Researcher: How does a nanobody grip a surface where greasy patches lie among charged side chains and exposed backbone? The target is an endonuclease from Eubacteriales.

Target sequence: MKYNHNKNLVSNAKELRKNMTKEERHLWYDYLRYKDIRFVRQKIIGNYIVDFYCAKASLVIELDGSQHYEDKGIEYDTQRTKYLEQCGLTVVRIPNNEINSNFNGVCDYLDNLILKSLSQLR

Starting nanobody: EVQLVESGGGLVQAGGSLRLSCAASGFTVRYHFMGWYRQAPGKQRVVVASITTLGSTNYPDSVKGRFTISRDNAKNTVYLQMNSLKPEDTAVYYCAKLLGASGEPLHWGQGTQVTVSS

Predicted complex (target, then binder):
């Protein structure tokens, strides 16, 4: 299923890809891009941009920190998450401090998540 | 559809212990921030425990050392172990699926009554 996306967000998504946080770069370059299934960064879904997305697993992975959501507030973030869930996506948030201090644990956790998500969708 | 069903509440004497359970359906508890809230009569709901996706926990000072949040991923269930209960702990206790580190609840359970007699 193809999601509608707001074309006004294309430049914003491109800028986010150029200006990834330290934790986003760590997870992307040291884990996600090596996976057998395709993840994409800063994917536009409806009126929202998500950190990491895998279509095959119907999975959104978000890094939970202070930088991105401070501008829009909790109400916006709540509505965004509910919208993504209504689209059939599983939204998982990983604390930034786990990326920084327990990266191998995060990778093991995500390996299990990906396997479970794929087994439930097939 | 996300559903959270709390159980295990009841009447307990001060100093006693109680374990609350929160059975979840429509999502996998292991992959989400989860929390326990309580609401005393005439008061706002307040957080008493939370657990992150990677298992880190947080408690307000009023219950720290007495309450423990945990989960059983095989049963898709979240628990609140409450020890050394006080009459002040009397409240309806709610399980919640949380947005994230902010602690904002996305989905609530129906609640279970805990009454601590002196």
């Amino acid at each position: 299923m193809k999601y509608n996306h707001n074309k006004n967000l294309v430049s914003n998504a491109k800028e986010l890809r150029k200006n990834m946080t330290k934790e986003e770069r760590h997870l992307w370059y040291d884990y996600l891009r090596y996976k057998d299934i395709r993840f994409v960064r800063q994917k536009i879904i409806g009126n929202y941009i998500v950190d990491f997305y895998c279509a095959k697993a119907s999975l959104v992975i978000e890094l939970d920190g202070s930088q991105h959501y401070e501008d829009k507030g909790i109400e916006y973030d709540t509505q965004r998450t509910k919208y993504l869930e209504q689209c059939g996506l599983t939204v998982v948030r990983i604390p930034n401090n786990e990326i920084n201090s327990n990266f191998n644990g995060v990778c093991d956790y995500l390996d299990n998540l990906i396997l479970k998500s794929l087994s439930q969708l097939r | 559809e996300v559903q959270l069903v709390e159980s295990g509440g009841g009447l307990v004497q001060a100093g006693g212990s109680l374990r609350l359970s929160c059975a979840a359906s429509g999502f996998t508890v292991r992959y989400h921030f989860m929390g326990w809230y309580r609401q005393a009569p005439g008061k706002q709901r307040v957080v008493v425990a939370s657990i992150t996706t990677l298992g880190s926990t947080n408690y307000p000072d009023s219950v720290k050392g007495r309450f423990t949040i945990s989960r059983d991923n095989a049963k898709n269930t979240v628990y609140l172990q409450m020890n050394s209960l006080k009459p002040e702990d009397t409240a309806v206790y709610y399980c919640a699926k949380l947005l994230g580190a902010s602690g904002e609840p996305l989905h609530w359970g129906q609640g279970t009554q805990v009454t601590v007699s002196s």

Modeller: It has to cover the nonpolar patches while giving nearby polar groups partners. Here CDR1 and CDR2 meet a target strand and the helix carrying Y109, while CDR3 lies along the target helix spanning I74 to E85. Numbering is sequential along each chain. All structures and outcomes are computed, with no experimental confirmation.

Researcher: With the starting design as the running best, what's the likely effect of T52M?

Modeller: Likely no real change. T52 in CDR2 has no steady partner, and methionine reaches the target's P95. However, binder S102 loses contact with target I74, which may offset that gain. The substitution is not kept.

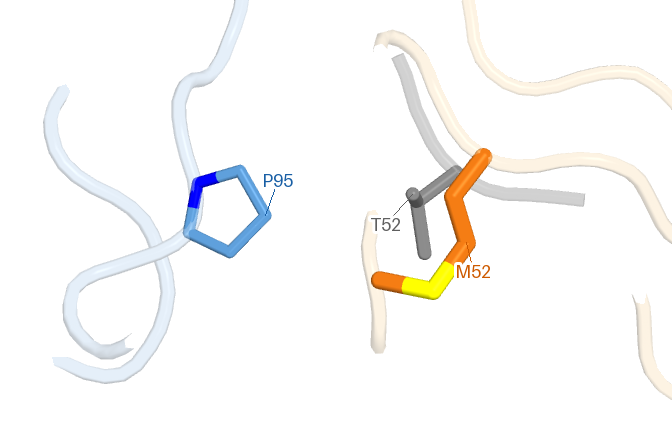
T52M beside target P95, with the old side chain gray, the new one orange and target residues blue. Throughout, dashed lines are the polar contacts of just the one model drawn; only those that persist from model to model count as bonds in the text.

Researcher: Is the L54N variant expected to keep, gain or lose binding?

Modeller: It is expected to lose a great deal. L54 in CDR2 rests against the target's E98 and Y109, and with asparagine the nanobody has no reliable placement. A polar amide is probably a poor replacement for hydrocarbon against that aromatic ring.

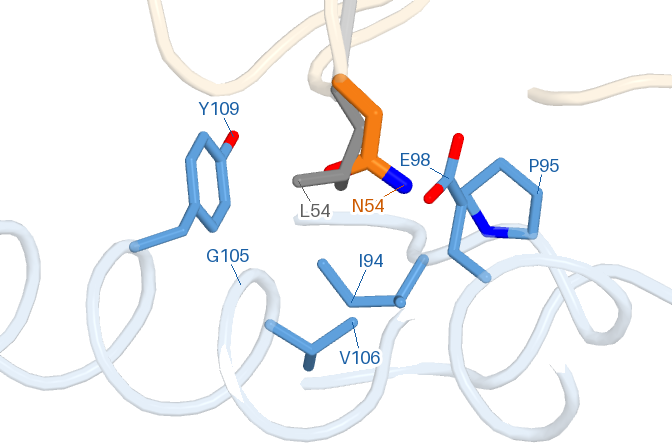
L54N laid onto the earlier pose, near target E98, V106 and Y109.

Researcher: Is predicted binding lost with Y31I and S56R together?

Modeller: Yes, it declines. Y31 in CDR1 lies against target Y109, L113 and K116, while S56 in CDR2 only grazes target E98. The variant's position is uncertain, so its contacts cannot explain the decline, and neither substitution can be singled out.

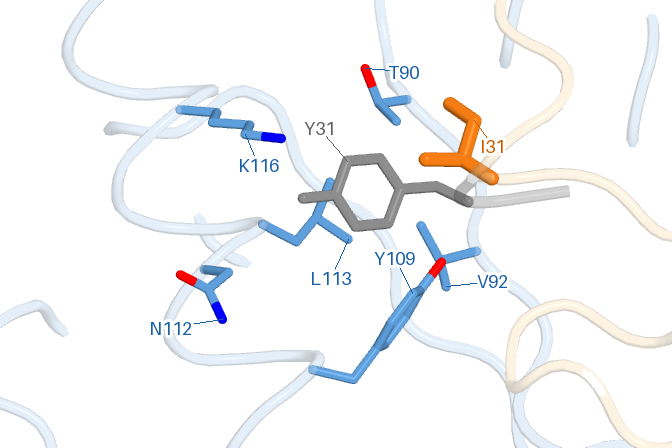
Y31I near target Y109, L113 and K116.

Researcher: What are H32L and T53K likely to do?

Modeller: They likely cause a large loss in binding. Binder H32 and T53 hydrogen-bond to the target's strand backbone at V91 and R93, respectively, and the variant finds no convincing fit. Leucine's side chain cannot make such a bond, and lysine may be too long here, but their effects are not separated.

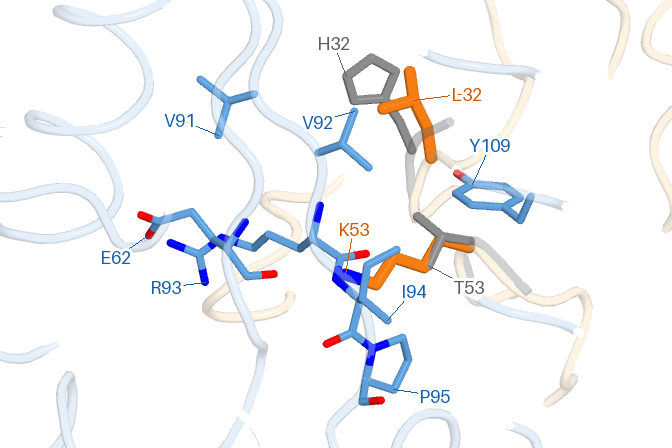
H32L and T53K laid onto the earlier pose, near target V91, R93 and Y109.

Researcher: Should I expect L99N to keep, gain or lose binding?

Modeller: Expect a steep loss. L99 in CDR3 nestles among target D77, T78, T81 and R93, and its backbone hydrogen-bonds to that arginine. Asparagine leaves the docking unresolved. Those neighbours are polar, but their carbon portions seem to form a seat for leucine.

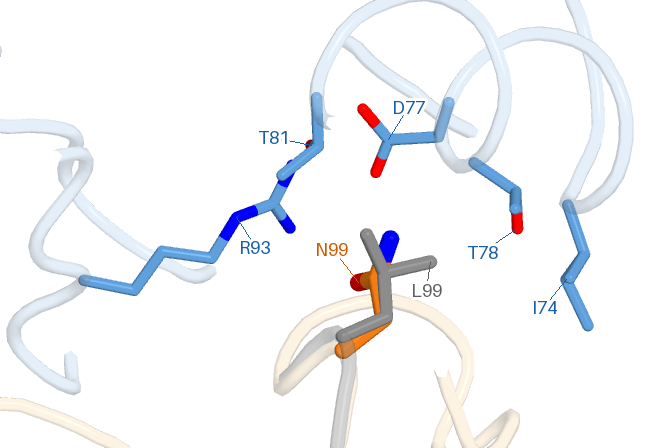
L99N laid onto the earlier pose, among target D77, T78, T81 and R93.

Researcher: Is binding lost with A101L?

Modeller: No, a gain is predicted. This CDR3 position keeps its backbone hydrogen bond to target D64, and leucine adds packing against target D64 and P95. The longer side chain probably covers surface that alanine cannot reach. This becomes the running best.

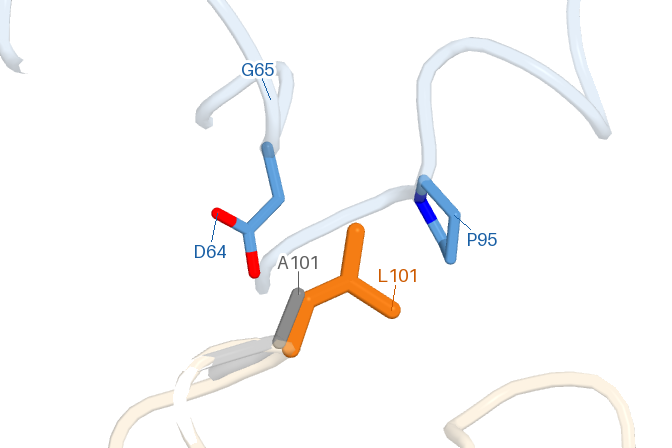
A101L beside target D64, G65 and P95.

Researcher: What's the likely effect of adding R30E and T53P?

Modeller: Likely a gain in binding, and both are carried forward. R30 in CDR1 only brushes target Y109 and N112, whereas glutamate forms a salt bridge with target K116 and a backbone hydrogen bond to Y109. Proline gives up threonine's bond to the target's R93 backbone but stays against Y109. Binder Y31 loses its contacts with that tyrosine, and binder H107 its hydrogen bond to target E85. Charge pairing and a stiffer CDR2 could each help, though this trial isolates neither.

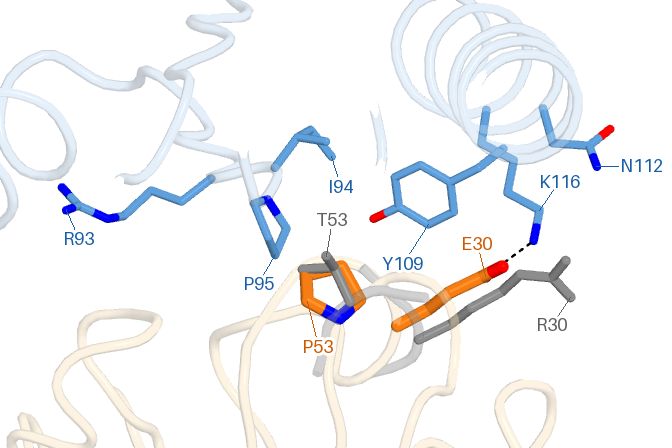
R30E and T53P near target R93, Y109 and K116.

Researcher: Would the variant with Y31H and L54V keep, gain or lose binding?

Modeller: It would likely lose binding. Histidine keeps tyrosine's contacts with target T90 and L113 and adds V92, while valine, like leucine, meets target E98, V106 and Y109. Elsewhere, binder E30 gains packing on target Y109, and binder T52 a hydrogen bond to target E98. But binder K97 loses its salt bridge to target E85, and binder L99 leaves target T81. Those CDR3 losses may outweigh the gains, and either substitution could be responsible.

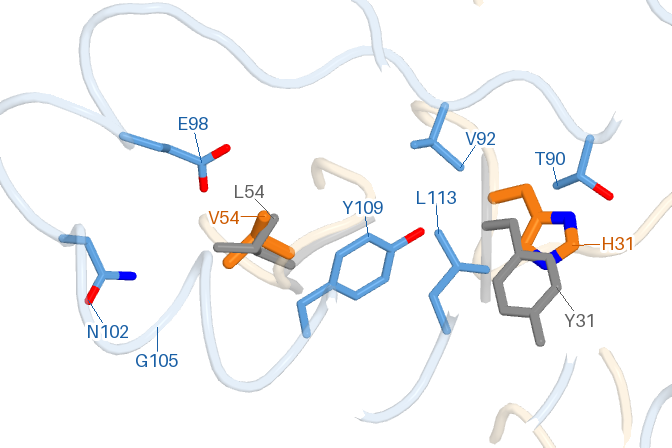
Y31H and L54V near target T90, V92, E98, Y109 and L113.

Researcher: Does G100L cost binding?

Modeller: Yes, predicted binding falls sharply. G100 in CDR3 just skims target D64 and R93, and with leucine no dependable complex emerges. There may be no room for a side chain, or the loop may need glycine's backbone freedom.

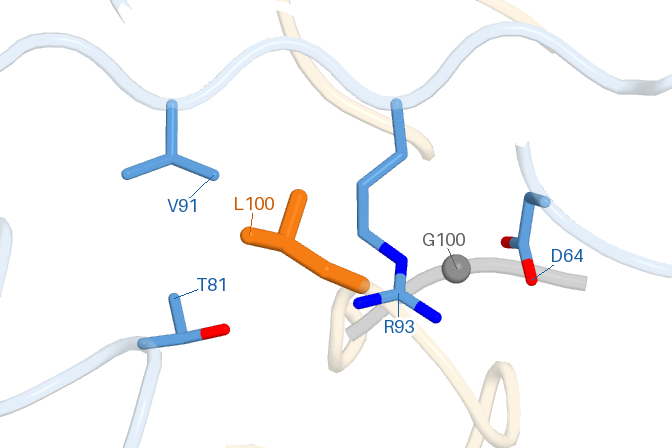
G100L laid onto the earlier pose, near target D64 and R93.

Researcher: What is L101A likely to do?

Modeller: It likely weakens binding greatly. Alanine retains the backbone hydrogen bond to target D64 but loses leucine's packing on target D64, G65 and P95. That supports the idea that the side chain's coverage matters beyond the backbone bond, so leucine stays.

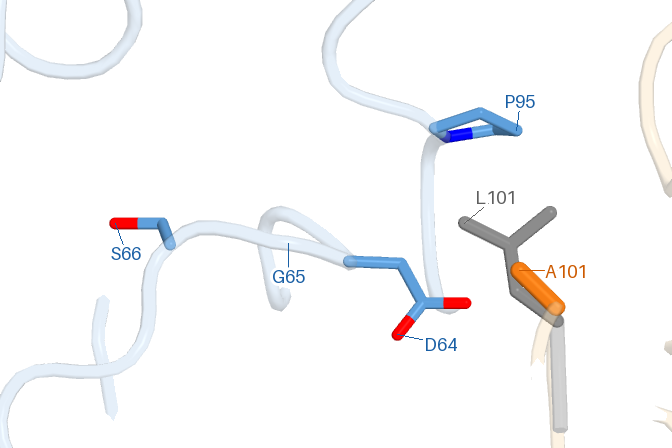
L101A beside target D64, G65 and P95.

Researcher: Is L99T expected to keep, gain or lose binding?

Modeller: It is expected to lose heavily. In the running best, leucine touches target D77 and T81 and bonds through its backbone to target R93. The threonine variant cannot be placed with confidence. Its shorter, more polar side chain probably fills that seat poorly.

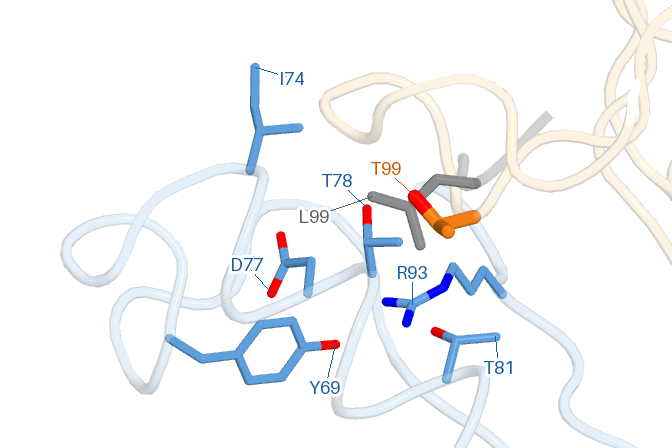
L99T among target D77, T78, T81 and R93.

Researcher: Is binding lost with P53E and L99F?

Modeller: Yes, modelled binding drops a long way. Binder P53 rests on target Y109, and binder L99 on target D77 and T81, but the variant has no settled arrangement. A charge beside the tyrosine or a bulky ring against the helix could each be disruptive, so the cause stays open.

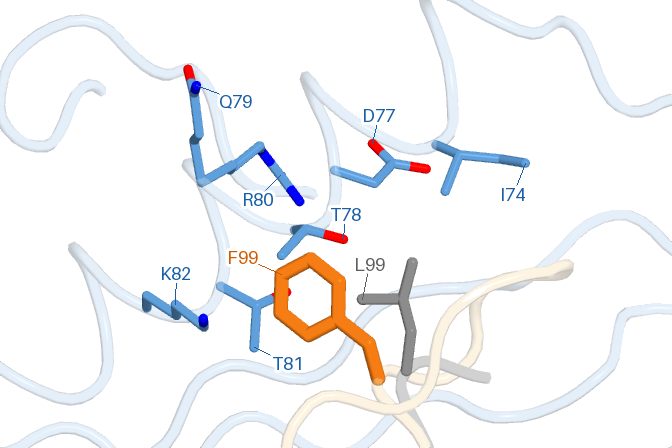
L99F laid onto the earlier pose, near target D77, T78 and T81.

Researcher: What's the likely effect of E104T?

Modeller: Likely little difference. Either side chain at this CDR3 position leans on target I74, suggesting that the contact does not depend on a negative charge. The running best keeps glutamate.

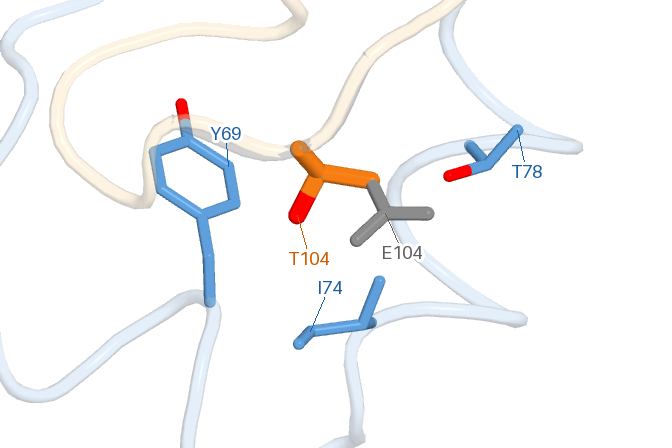
E104T near target Y69, I74 and T78.

Researcher: Do you expect Y31A to keep, gain or lose binding?

Modeller: I expect a gain, and it becomes the running best. Tyrosine touches target T90 and L113, and alanine retains only L113. Meanwhile binder T28 comes against target K116, and the nanobody's framework residue N73 gains a backbone hydrogen bond to that lysine. Removing the ring may let this side of the nanobody settle closer to the helix.

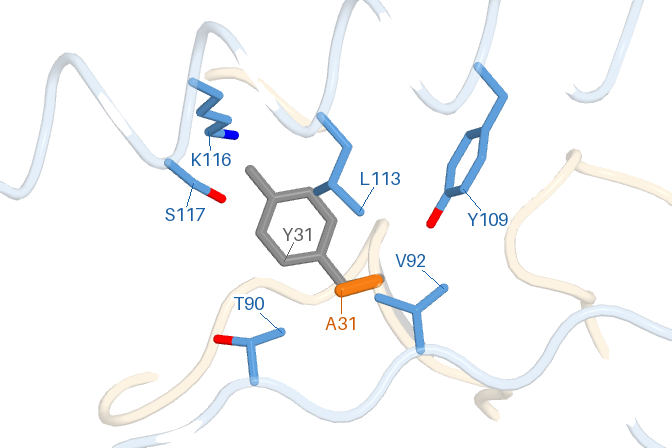
Y31A near target T90, L113 and K116.

Researcher: Is binding lost with S56N?

Modeller: No, it is predicted to hold. Serine and asparagine both hydrogen-bond from CDR2 to target E98, so either small polar side chain seems adequate. Serine is retained.

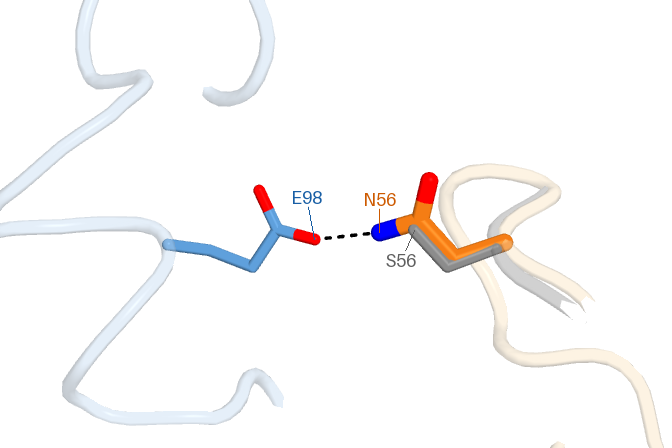
S56N beside target E98.

Researcher: What would F33L likely do?

Modeller: It would likely cause a large loss in binding. F33 in CDR1 lies against target R93 and P95, while leucine makes no lasting contact. Although binder E30 gains packing on target K116, binder L99 loses contact with target T81, and the backbone bonds from binder L99 and L101 to target R93 and D64 disappear. The aromatic ring probably both covers the strand and helps hold CDR3 in place.

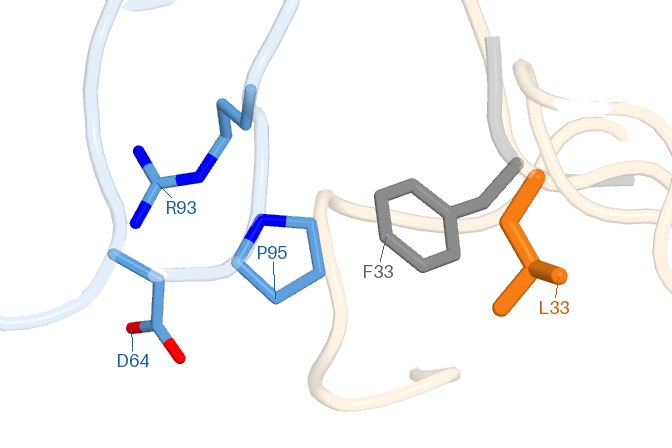
F33L near target D64, R93 and P95.

Researcher: Which design ranks best overall?

Modeller: The one carrying R30E, Y31A, T53P and A101L. It is predicted to bind far better than the start, with a confidently modelled interface.

Final nanobody: EVQLVESGGGLVQAGGSLRLSCAASGFTVEAHFMGWYRQAPGKQRVVVASITPLGSTNYPDSVKGRFTISRDNAKNTVYLQMNSLKPEDTAVYYCAKLLGLSGEPLHWGQGTQVTVSS

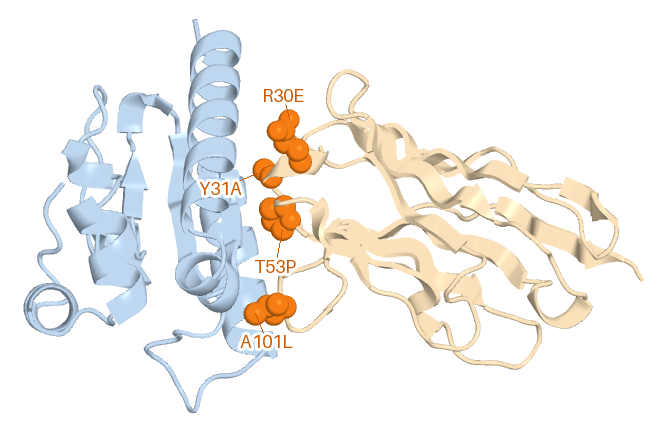
The final complex, with the target pale blue, the nanobody pale orange and side chains that differ from the start as orange spheres.

Researcher: What does this target want from a binder?

Modeller: The predictions favor a closely fitted nonpolar core. On the binder, that means an aromatic ring at 33 against target R93 and P95, leucine at 54 against target E98, V106 and Y109, leucine at 99 against target D77 and T81, and leucine at 101 over target D64 and P95. Glycine is favored at binder position 100, between the two residues whose backbones bond to the target.

Near the target's Y109 to K116 helix, they favor a small alanine at binder position 31, with glutamate at 30 and proline at 53 supported only as a pair. Salt bridges link binder E30 to target K116 and binder K97 to target E85. Binder positions 52, 56 and 104 tolerate the alternative tried at each without clear benefit.

They argue against short polar side chains at binder positions 54 and 99, bulk at 100, trimming 101 to alanine, and removing the ring at 33.